The target is the ribonuclease P protein component from Shewanella amazonensis.

Target sequence: MTSYTFTRELRLLTPAQFQAVFTNPVKASSAEITLLATPNTQEHPRVGLTVPKKQVKRAHDRNRVKRVIRESFRMHQHDLPSLDIVVLVRKGVMDLENPELHKLVDKLWRKLSRRFNG

Starting nanobody, numbered sequentially along its chain: QVQLVESGGGMVQPGGSLRLSCAASGFTDSIFLMSWVRRAPGKGPEWVSTIMLDGGEINYADSVKGRFTISRDNAKNTLYLQMNSLKPEDTALYYCAAVDDDSGHQHWGQGTQVTVSS

Backbone model:
């Protein structure tokens, strides 16, 4: 039985974990979202979400963006390599409705996987 | 335009204290996190401590836990490292690093030398 639950083990939680990603990351990006990733030893991917107030001013909007990205990650957790991934969003993310945002993030996971494997 | 300028290094006896500063300027986007990294003679870079922008999450390397304290002055956009109970092993060039929350680029200062002589 394959679980798609977004458990605590799938999250980047500490400043040290975030900093490690920025040292020499593999990058996959669009105009609206940048993924930065580095290999880990966890035998599964982990994700850290950043939705800065400068990019998305209202808390409700930041929460919506976070929810869509988490849902997409949760559904791809068994397809992604064992990477620690930081998600950075830009203002343009606000031009996307939920289905479009979901499609964008799904594409970016695949792009990241190709760049890591290729 | 972006600059990180470290200061506060010097020579000190074992058991002494120093306070390092890192002034950040030219950041048009918010800083996501800031870190101290050191390079001892004959060694590669060693991560020392990281603080997240909001001042909430802090991590230290095991080798400095309980002796070093990282902090940030939001009003001056300045990072500090209070170093107490210094050991000869702490001798290194100490670098400040900051991650731009828009691009995910890590920016580095030029470093400040700390020498602990027995």
């Amino acid at each position: 039985m394959t679980s798609y639950t977004f458990t605590r083990e799938l999250r980047l939680l500490t400043p040290a974990q975030f900093q490690a990603v920025f040292t020499n990351p593999v990058k996959a990006s669009s105009a609206e979202i940048t993924l930065l990733a580095t290999p880990n030893t966890q035998e599964h991917p982990r994700v850290g979400l950043t939705v800065p107030k400068k990019q998305v001013k209202r808390a409700h909007d930041r929460n919506r963006v976070k929810r869509v990205i988490r849902e997409s990650f949760r559904m791809h957790q068994h397809d992604l390599p064992s990477l620690d991934i930081v998600v950075l969003v830009r203002k343009g993310v606000m031009d996307l409705e939920n289905p479009e945002l979901h499609k964008l993030v799904d594409k970016l996971w695949r792009k990241l996987s190709r760049r890591f494997n290729g | 335009q972006v600059q990180l300028v470290e200061s506060g290094g010097g020579m000190v006896q074992p058991g002494g204290s120093l306070r390092l500063s890192c002034a950040a300027s030219g950041f048009t986007d918010s800083i996501f996190l800031m870190s101290w990294v050191r390079r001892a003679p004959g060694k590669g870079p060693e991560w020392v401590s990281t603080i997240m922008l909001d001042g909430g999450e802090i991590n230290y390397a095991d080798s400095v836990k309980g002796r070093f304290t990282i902090s940030r002055d939001n009003a001056k956009n300045t990072l500090y490292l209070q170093m107490n109970s210094l050991k000869p092993e702490d001798t290194a060039l100490y670098y400040c690093a900051a991650v731009d929350d828009d691009s995910g680029h890590q920016h580095w200062g030029q470093g400040t030398q700390v020498t602990v002589s027995s």

None of these binders has been made or tested, so every structure and every effect on binding is a prediction.

## Position 54

What happens if we change the binder's D to E at position 54, in CDR2? Computed binding goes up, and this variant becomes the working design. The starting nanobody has no reliable placement on the target, whereas E54 now rests against the target's loop residues P52 and K53. The charge is the same, so the extra methylene group may supply useful reach.

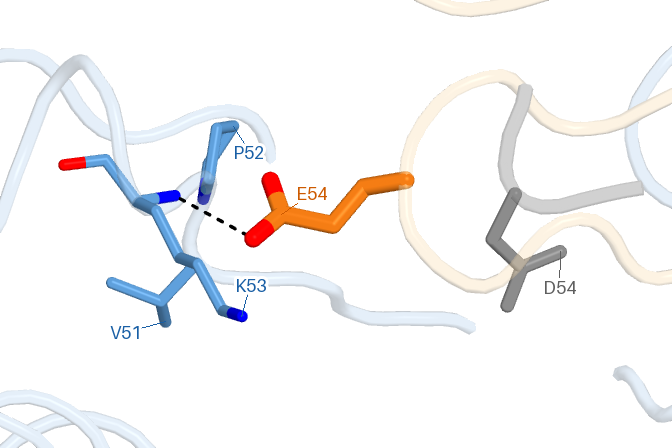
D to E at position 54 beside target V51, P52 and K53, with the old side chain gray, the new one orange and the target's residues blue. The close-ups each come from a single predicted structure, whose polar contacts are dashed; the text counts only contacts that most of the models share.

## Position 35

What about S to V at position 35, in CDR1? This replacement is predicted to be very damaging, and S35 stays. The serine only grazes target Q19, yet with valine the binder has no dependable pose. So faint a contact does not explain so large a loss.

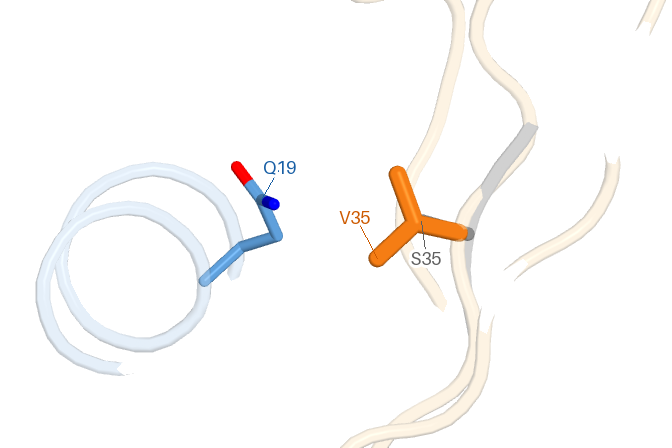
S to V at position 35, overlaid on the working design's pose near target Q19.

## Position 99

How does V to W at position 99, in CDR3, fare? The variant is predicted to bind far worse and is set aside. V99 lies against target F22, while the tryptophan version cannot be placed with confidence. Both side chains are hydrophobic, so the bulk of the indole is the likelier problem.

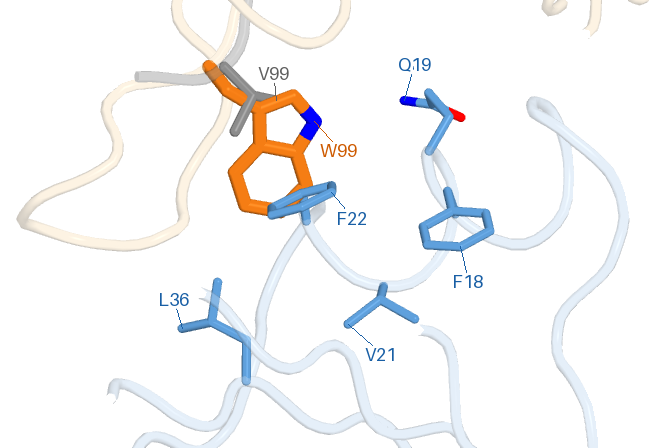
V to W at position 99, overlaid on the working design's pose with target F18, Q19, V21, F22 and L36.

## Positions 57, 58 and 104

What if one step combines E to A at position 57, I to T at position 58 and G to P at position 104? Computed binding goes down sharply, and none is kept. Beforehand, E57 leans on target P15, I58 brushes it, and G104 skims target F22, L36 and L88. Afterward there is no convincing pose, and we cannot tell which replacement is responsible.

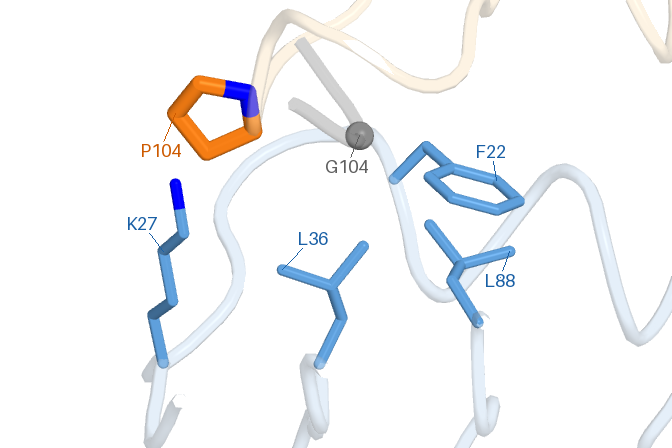
G to P at position 104, overlaid on the working design's pose with target F22, K27, L36 and L88.

## Positions 30 and 50

What do you expect from S to Y at position 30 with T to Q at position 50? The pair is predicted to diminish binding greatly, so the working design stands. S30 makes a hydrogen bond to target K54, and the binder's T50 sits against target P15. The variant finds no clear placement, perhaps because one or both larger side chains fit poorly.

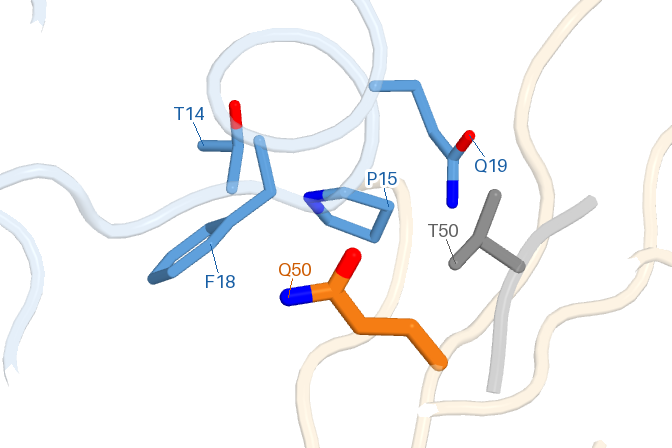
T to Q at binder position 50, with target T14, P15, F18 and Q19.

## Positions 28 and 52

And T to Q at position 28 with M to K at position 52? This variant is predicted to bind much worse and is dropped. T28 has only a glancing contact with target K54, but M52 nestles against target P15 and F18. No reliable pose remains. A charge beside those nonpolar rings could be costly, though this step does not separate the replacements.

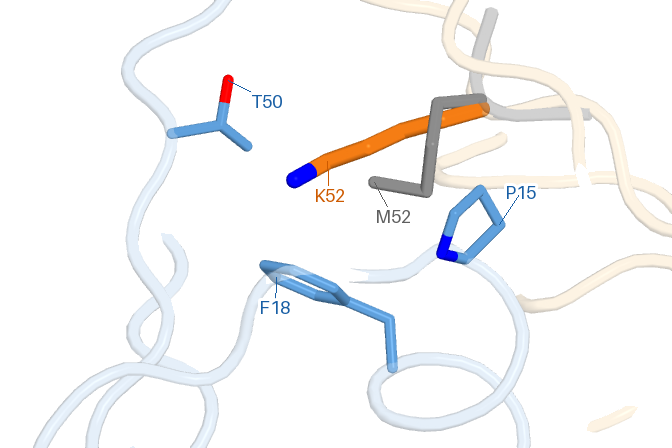
M to K at position 52, overlaid on the working design's pose with target P15, F18 and T50.

## Positions 52 and 99

What follows from M to I at position 52 with V to K at position 99? The pair is predicted to be tolerated, with binding about unchanged, and the working design is retained.

The binder, however, sits differently. M52 meets target P15 and F18, whereas I52 meets target F22, the former partner of V99. K99 forms hydrogen bonds with target N24 and with the backbone of N24 and P25. A similar outcome can thus hide a different interface, and it says little about how either residue suits the earlier pose.

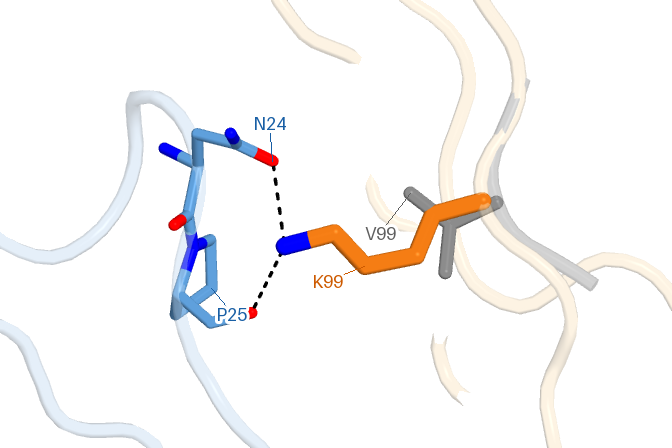
V to K at position 99 near target N24 and P25, with the old binder overlaid on the new pose.

## Positions 33, 52 and 106

How about L to Y at position 33, M to I at position 52 and Q to L at position 106? Together they are predicted to be highly damaging, and all are discarded. In the working design, L33 touches target F18, Q19 and F22, M52 covers target P15 and F18, and Q106 lies against target F22 while hydrogen bonding to Q19. The variant has no trustworthy pose. Leucine's side chain cannot make that hydrogen bond, but any of the three could be at fault.

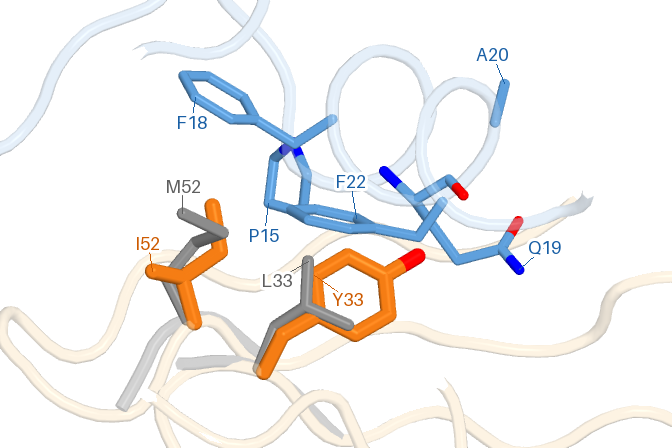
L to Y at position 33 and M to I at position 52, overlaid on the working design's pose with target P15, F18, Q19, A20 and F22.

## Positions 30 and 101

What comes of S to Y at position 30 with D to Y at position 101? This step is predicted to boost binding greatly, and both replacements enter the working design.

D101 only skirts target P52, Q55 and L88. Y101 presses against all three and forms hydrogen bonds to the backbone of target T50 and V89. Tyrosine suits such a site, offering a broad ring with a polar tip. Position 30, meanwhile, trades its hydrogen bond to target K54 for a faint touch. The contacts point toward Y101, although the paired step cannot prove it.

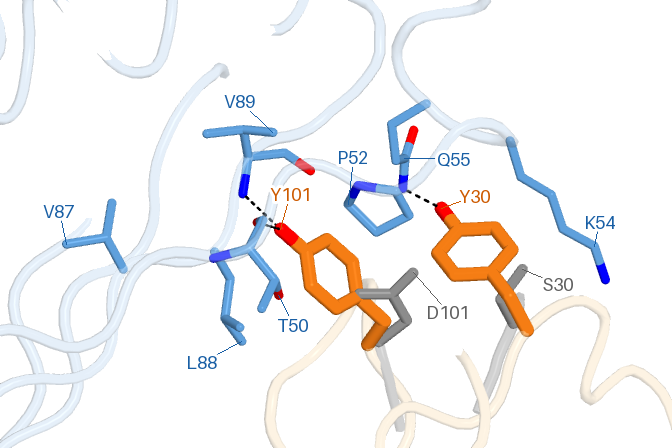
D to Y at position 101 and S to Y at position 30, with target T50, P52, K54, Q55, V87, L88 and V89.

## Positions 30 and 57

Where do Y to H at position 30 and E to Y at position 57 take us? Computed binding goes down steeply, and neither is kept. H30 loses the light touch on target K54, while Y57 rests on target P15 as E57 does. Elsewhere, E54 gains a hydrogen bond to the backbone of target K53, and binder T50 loses target Q19. The ring may nudge CDR2 out of place, but these shifts do not clearly explain the size of the loss.

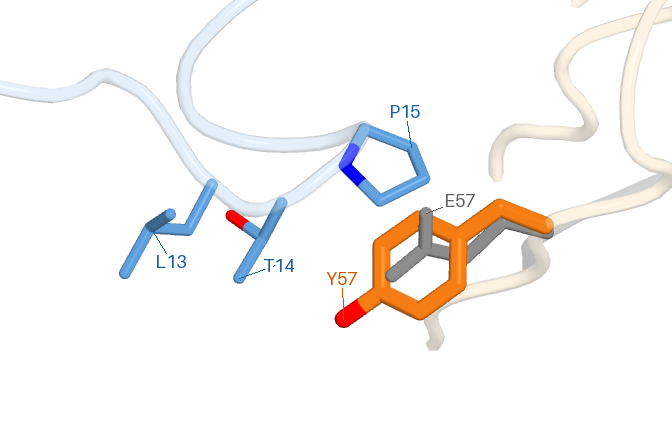
E to Y at position 57, with target L13, T14 and P15.

## Positions 30, 53 and 57

What would you guess for Y to S at position 30, L to V at position 53 and E to A at position 57? The combination is predicted to be advantageous and becomes the working design.

The contacts offer no explanation. Position 30 still grazes target K54, position 53 has no lasting contact either way, and A57 stays against target P15. We do learn that the design can do without Y30, which strengthens the case for Y101 in the earlier gain.

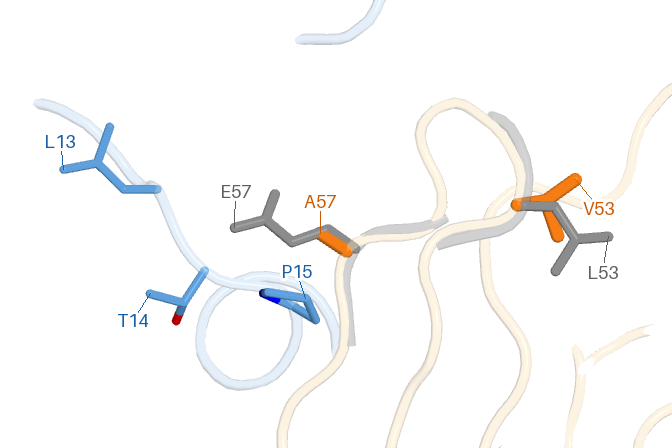
E to A at position 57 and L to V at position 53, with target L13, T14 and P15.

## Positions 32, 52 and 59

What is the effect of F to V at position 32, M to G at position 52 and N to D at position 59? The variant is predicted to bind far worse and goes no further. F32 reaches target F18, F22 and T50, while V32 reaches only F22. G52 gives up methionine's contacts with target P15 and F18. D59 stays against target P15 and A16 but lacks asparagine's hydrogen bond to the A16 backbone. Each loss could contribute.

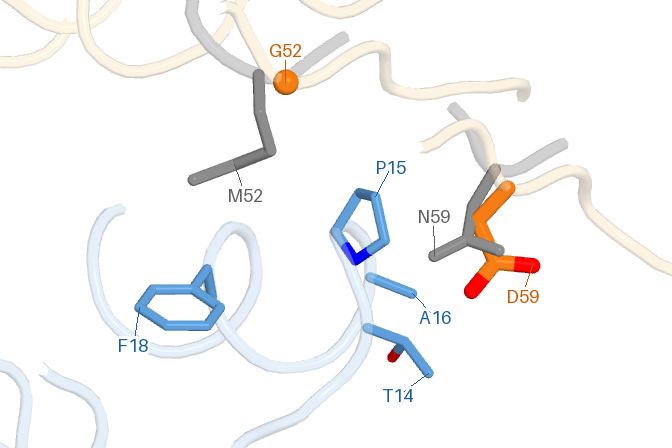
N to D at position 59 and M to G at position 52, with target T14, P15, A16 and F18.

## Positions 30 and 59

How does the binder take S to R at position 30 with N to V at position 59? They are predicted to diminish binding severely, and both are left behind. R30 loses serine's slight contact with target K54, and binder T50 parts from target Q19. V59 still touches target P15 and A16, but its nonpolar side chain cannot hydrogen bond to the A16 backbone. That bond is missing in both variants at position 59, which suggests that it matters.

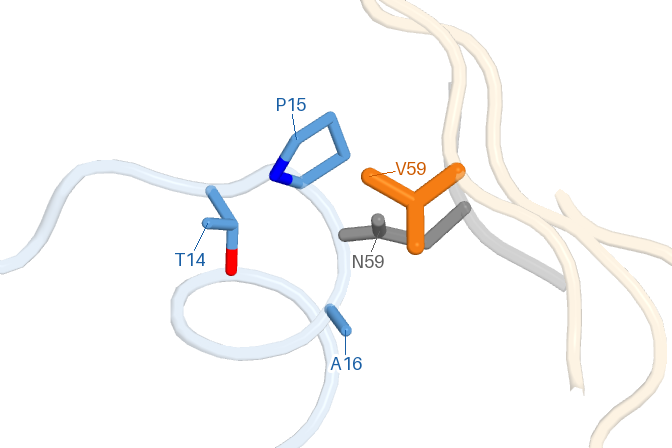
N to V at position 59, with target T14, P15 and A16.

## Positions 52 and 104

What if we pair M to F at position 52 with G to P at position 104? Computed binding goes down a long way, leaving the working design as it is. F52 adds target T14 to methionine's P15 and F18, and P104 settles on target L88 where glycine skims F22, L36 and L88. Binder F32 exchanges target F18 for L88, and E54 gains a hydrogen bond to the backbone of target K53. The new contacts may come at the price of a poorer fit around F18.

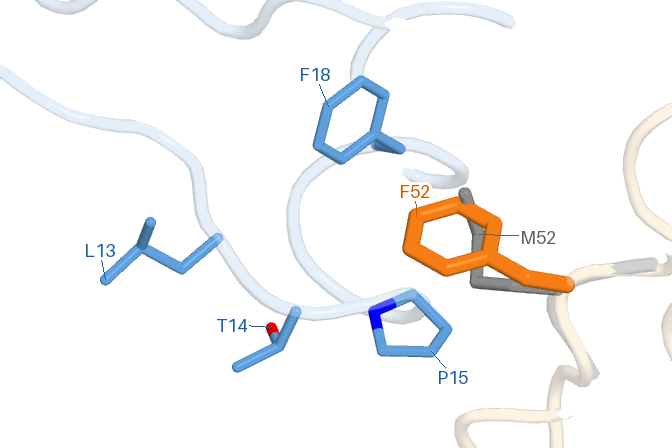
M to F at position 52, with target L13, T14, P15 and F18.

## Position 99 again

What does V to R at position 99 do alone? It is predicted to be strongly damaging, so valine stays. R99 keeps the contact with target F22 and adds a hydrogen bond to target Q19. However, binder L33 slides from target F18 to P15, binder W47 loses target A16, and binder T50 loses Q19. As with tryptophan, a large side chain seems hard to accommodate in this pose.

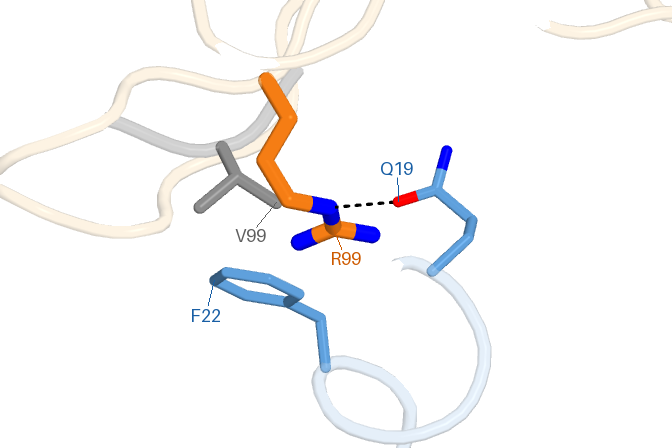
V to R at position 99, with target Q19 and F22.

## Position 50

And T to N at the binder's position 50? The variant is predicted to bind much worse, and threonine is retained. T50 touches target P15 and Q19, but N50 keeps only P15. Binder L33 also leaves target F18 and F22 for P15, and binder W47 loses target A16. Threonine's branched shape and methyl group, which both asparagine and glutamine lack, may help seat this target helix.

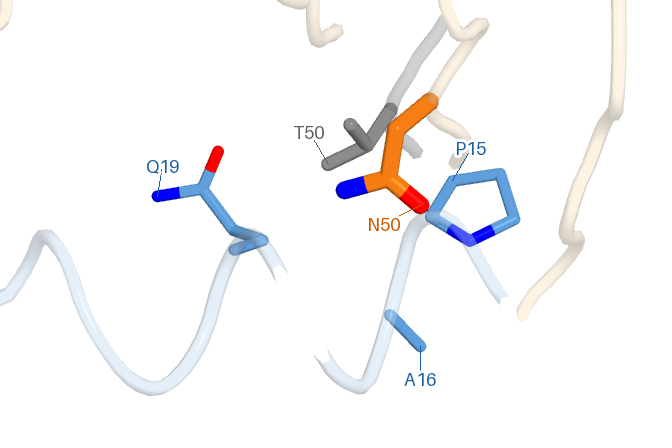
T to N at binder position 50, with target P15, A16 and Q19.

## Positions 99 and 101

What results from V to I at position 99 with Y to F at position 101? The pair is predicted to diminish binding greatly and is not adopted. I99 still meets target F22. F101 lies against target T50, P52 and L88, but loses Q55 and, having no hydroxyl, the hydrogen bonds to the T50 and V89 backbone.

Binder L33 loses target F22, and binder T50 loses target Q19. A new salt bridge from D29 to target K54 and a hydrogen bond from E54 to the backbone of target K53 do not compensate. The missing hydroxyl is a plausible cause, but so is the extra bulk at position 99.

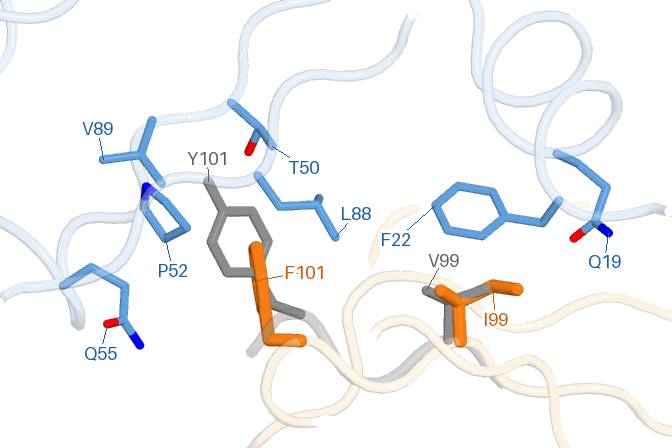
Y to F at position 101 and V to I at position 99, with target Q19, F22, T50, P52, Q55, L88 and V89.

## What the target wants

The best design of the series is predicted to bind far better than the start. It carries L to V at position 53, D to E at position 54, E to A at position 57 and D to Y at position 101, and its interface is modelled with confidence.

Its sequence: QVQLVESGGGMVQPGGSLRLSCAASGFTDSIFLMSWVRRAPGKGPEWVSTIMVEGGAINYADSVKGRFTISRDNAKNTLYLQMNSLKPEDTALYYCAAVDYDSGHQHWGQGTQVTVSS

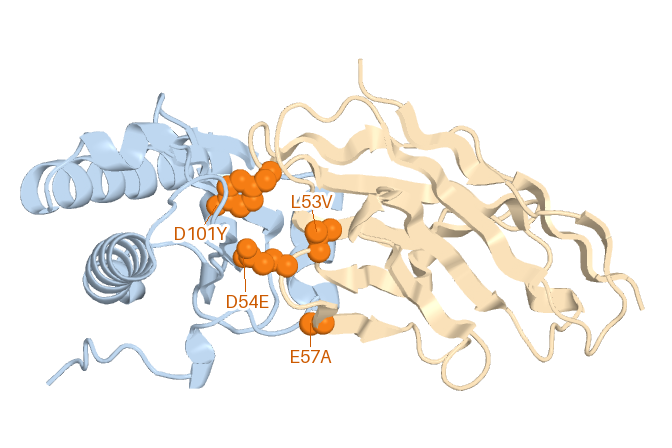
The whole final complex, with the target pale blue, the binder pale orange and the side chains that differ from the start as orange spheres.

Against the target's helical residues P15, A16, F18, Q19 and F22, the predictions favor a closely fitted, mostly nonpolar surface. The binder supplies aromatic rings at F32 and framework W47, aliphatic side chains at L33 and M52, and compact ones at T50, A57 and V99. N59 adds an amide that hydrogen bonds to the target's A16 backbone.

Along the target's neighboring strand and loops, they favor tyrosine at binder position 101, combining ring packing with hydrogen bonds to the target's backbone. The binder's acidic D102 forms a salt bridge with target R90, and glutamate is preferred to aspartate at binder position 54.

The predictions argue against valine at binder position 35, asparagine at 50 and large side chains at 99 in this pose. Less certainly, since those replacements come in groups, they disfavor shrinking F32, replacing M52 or removing the hydrogen bonding groups of N59 and Y101. Above all, they favor preserving the fit along the target's helix over adding a contact that disturbs it.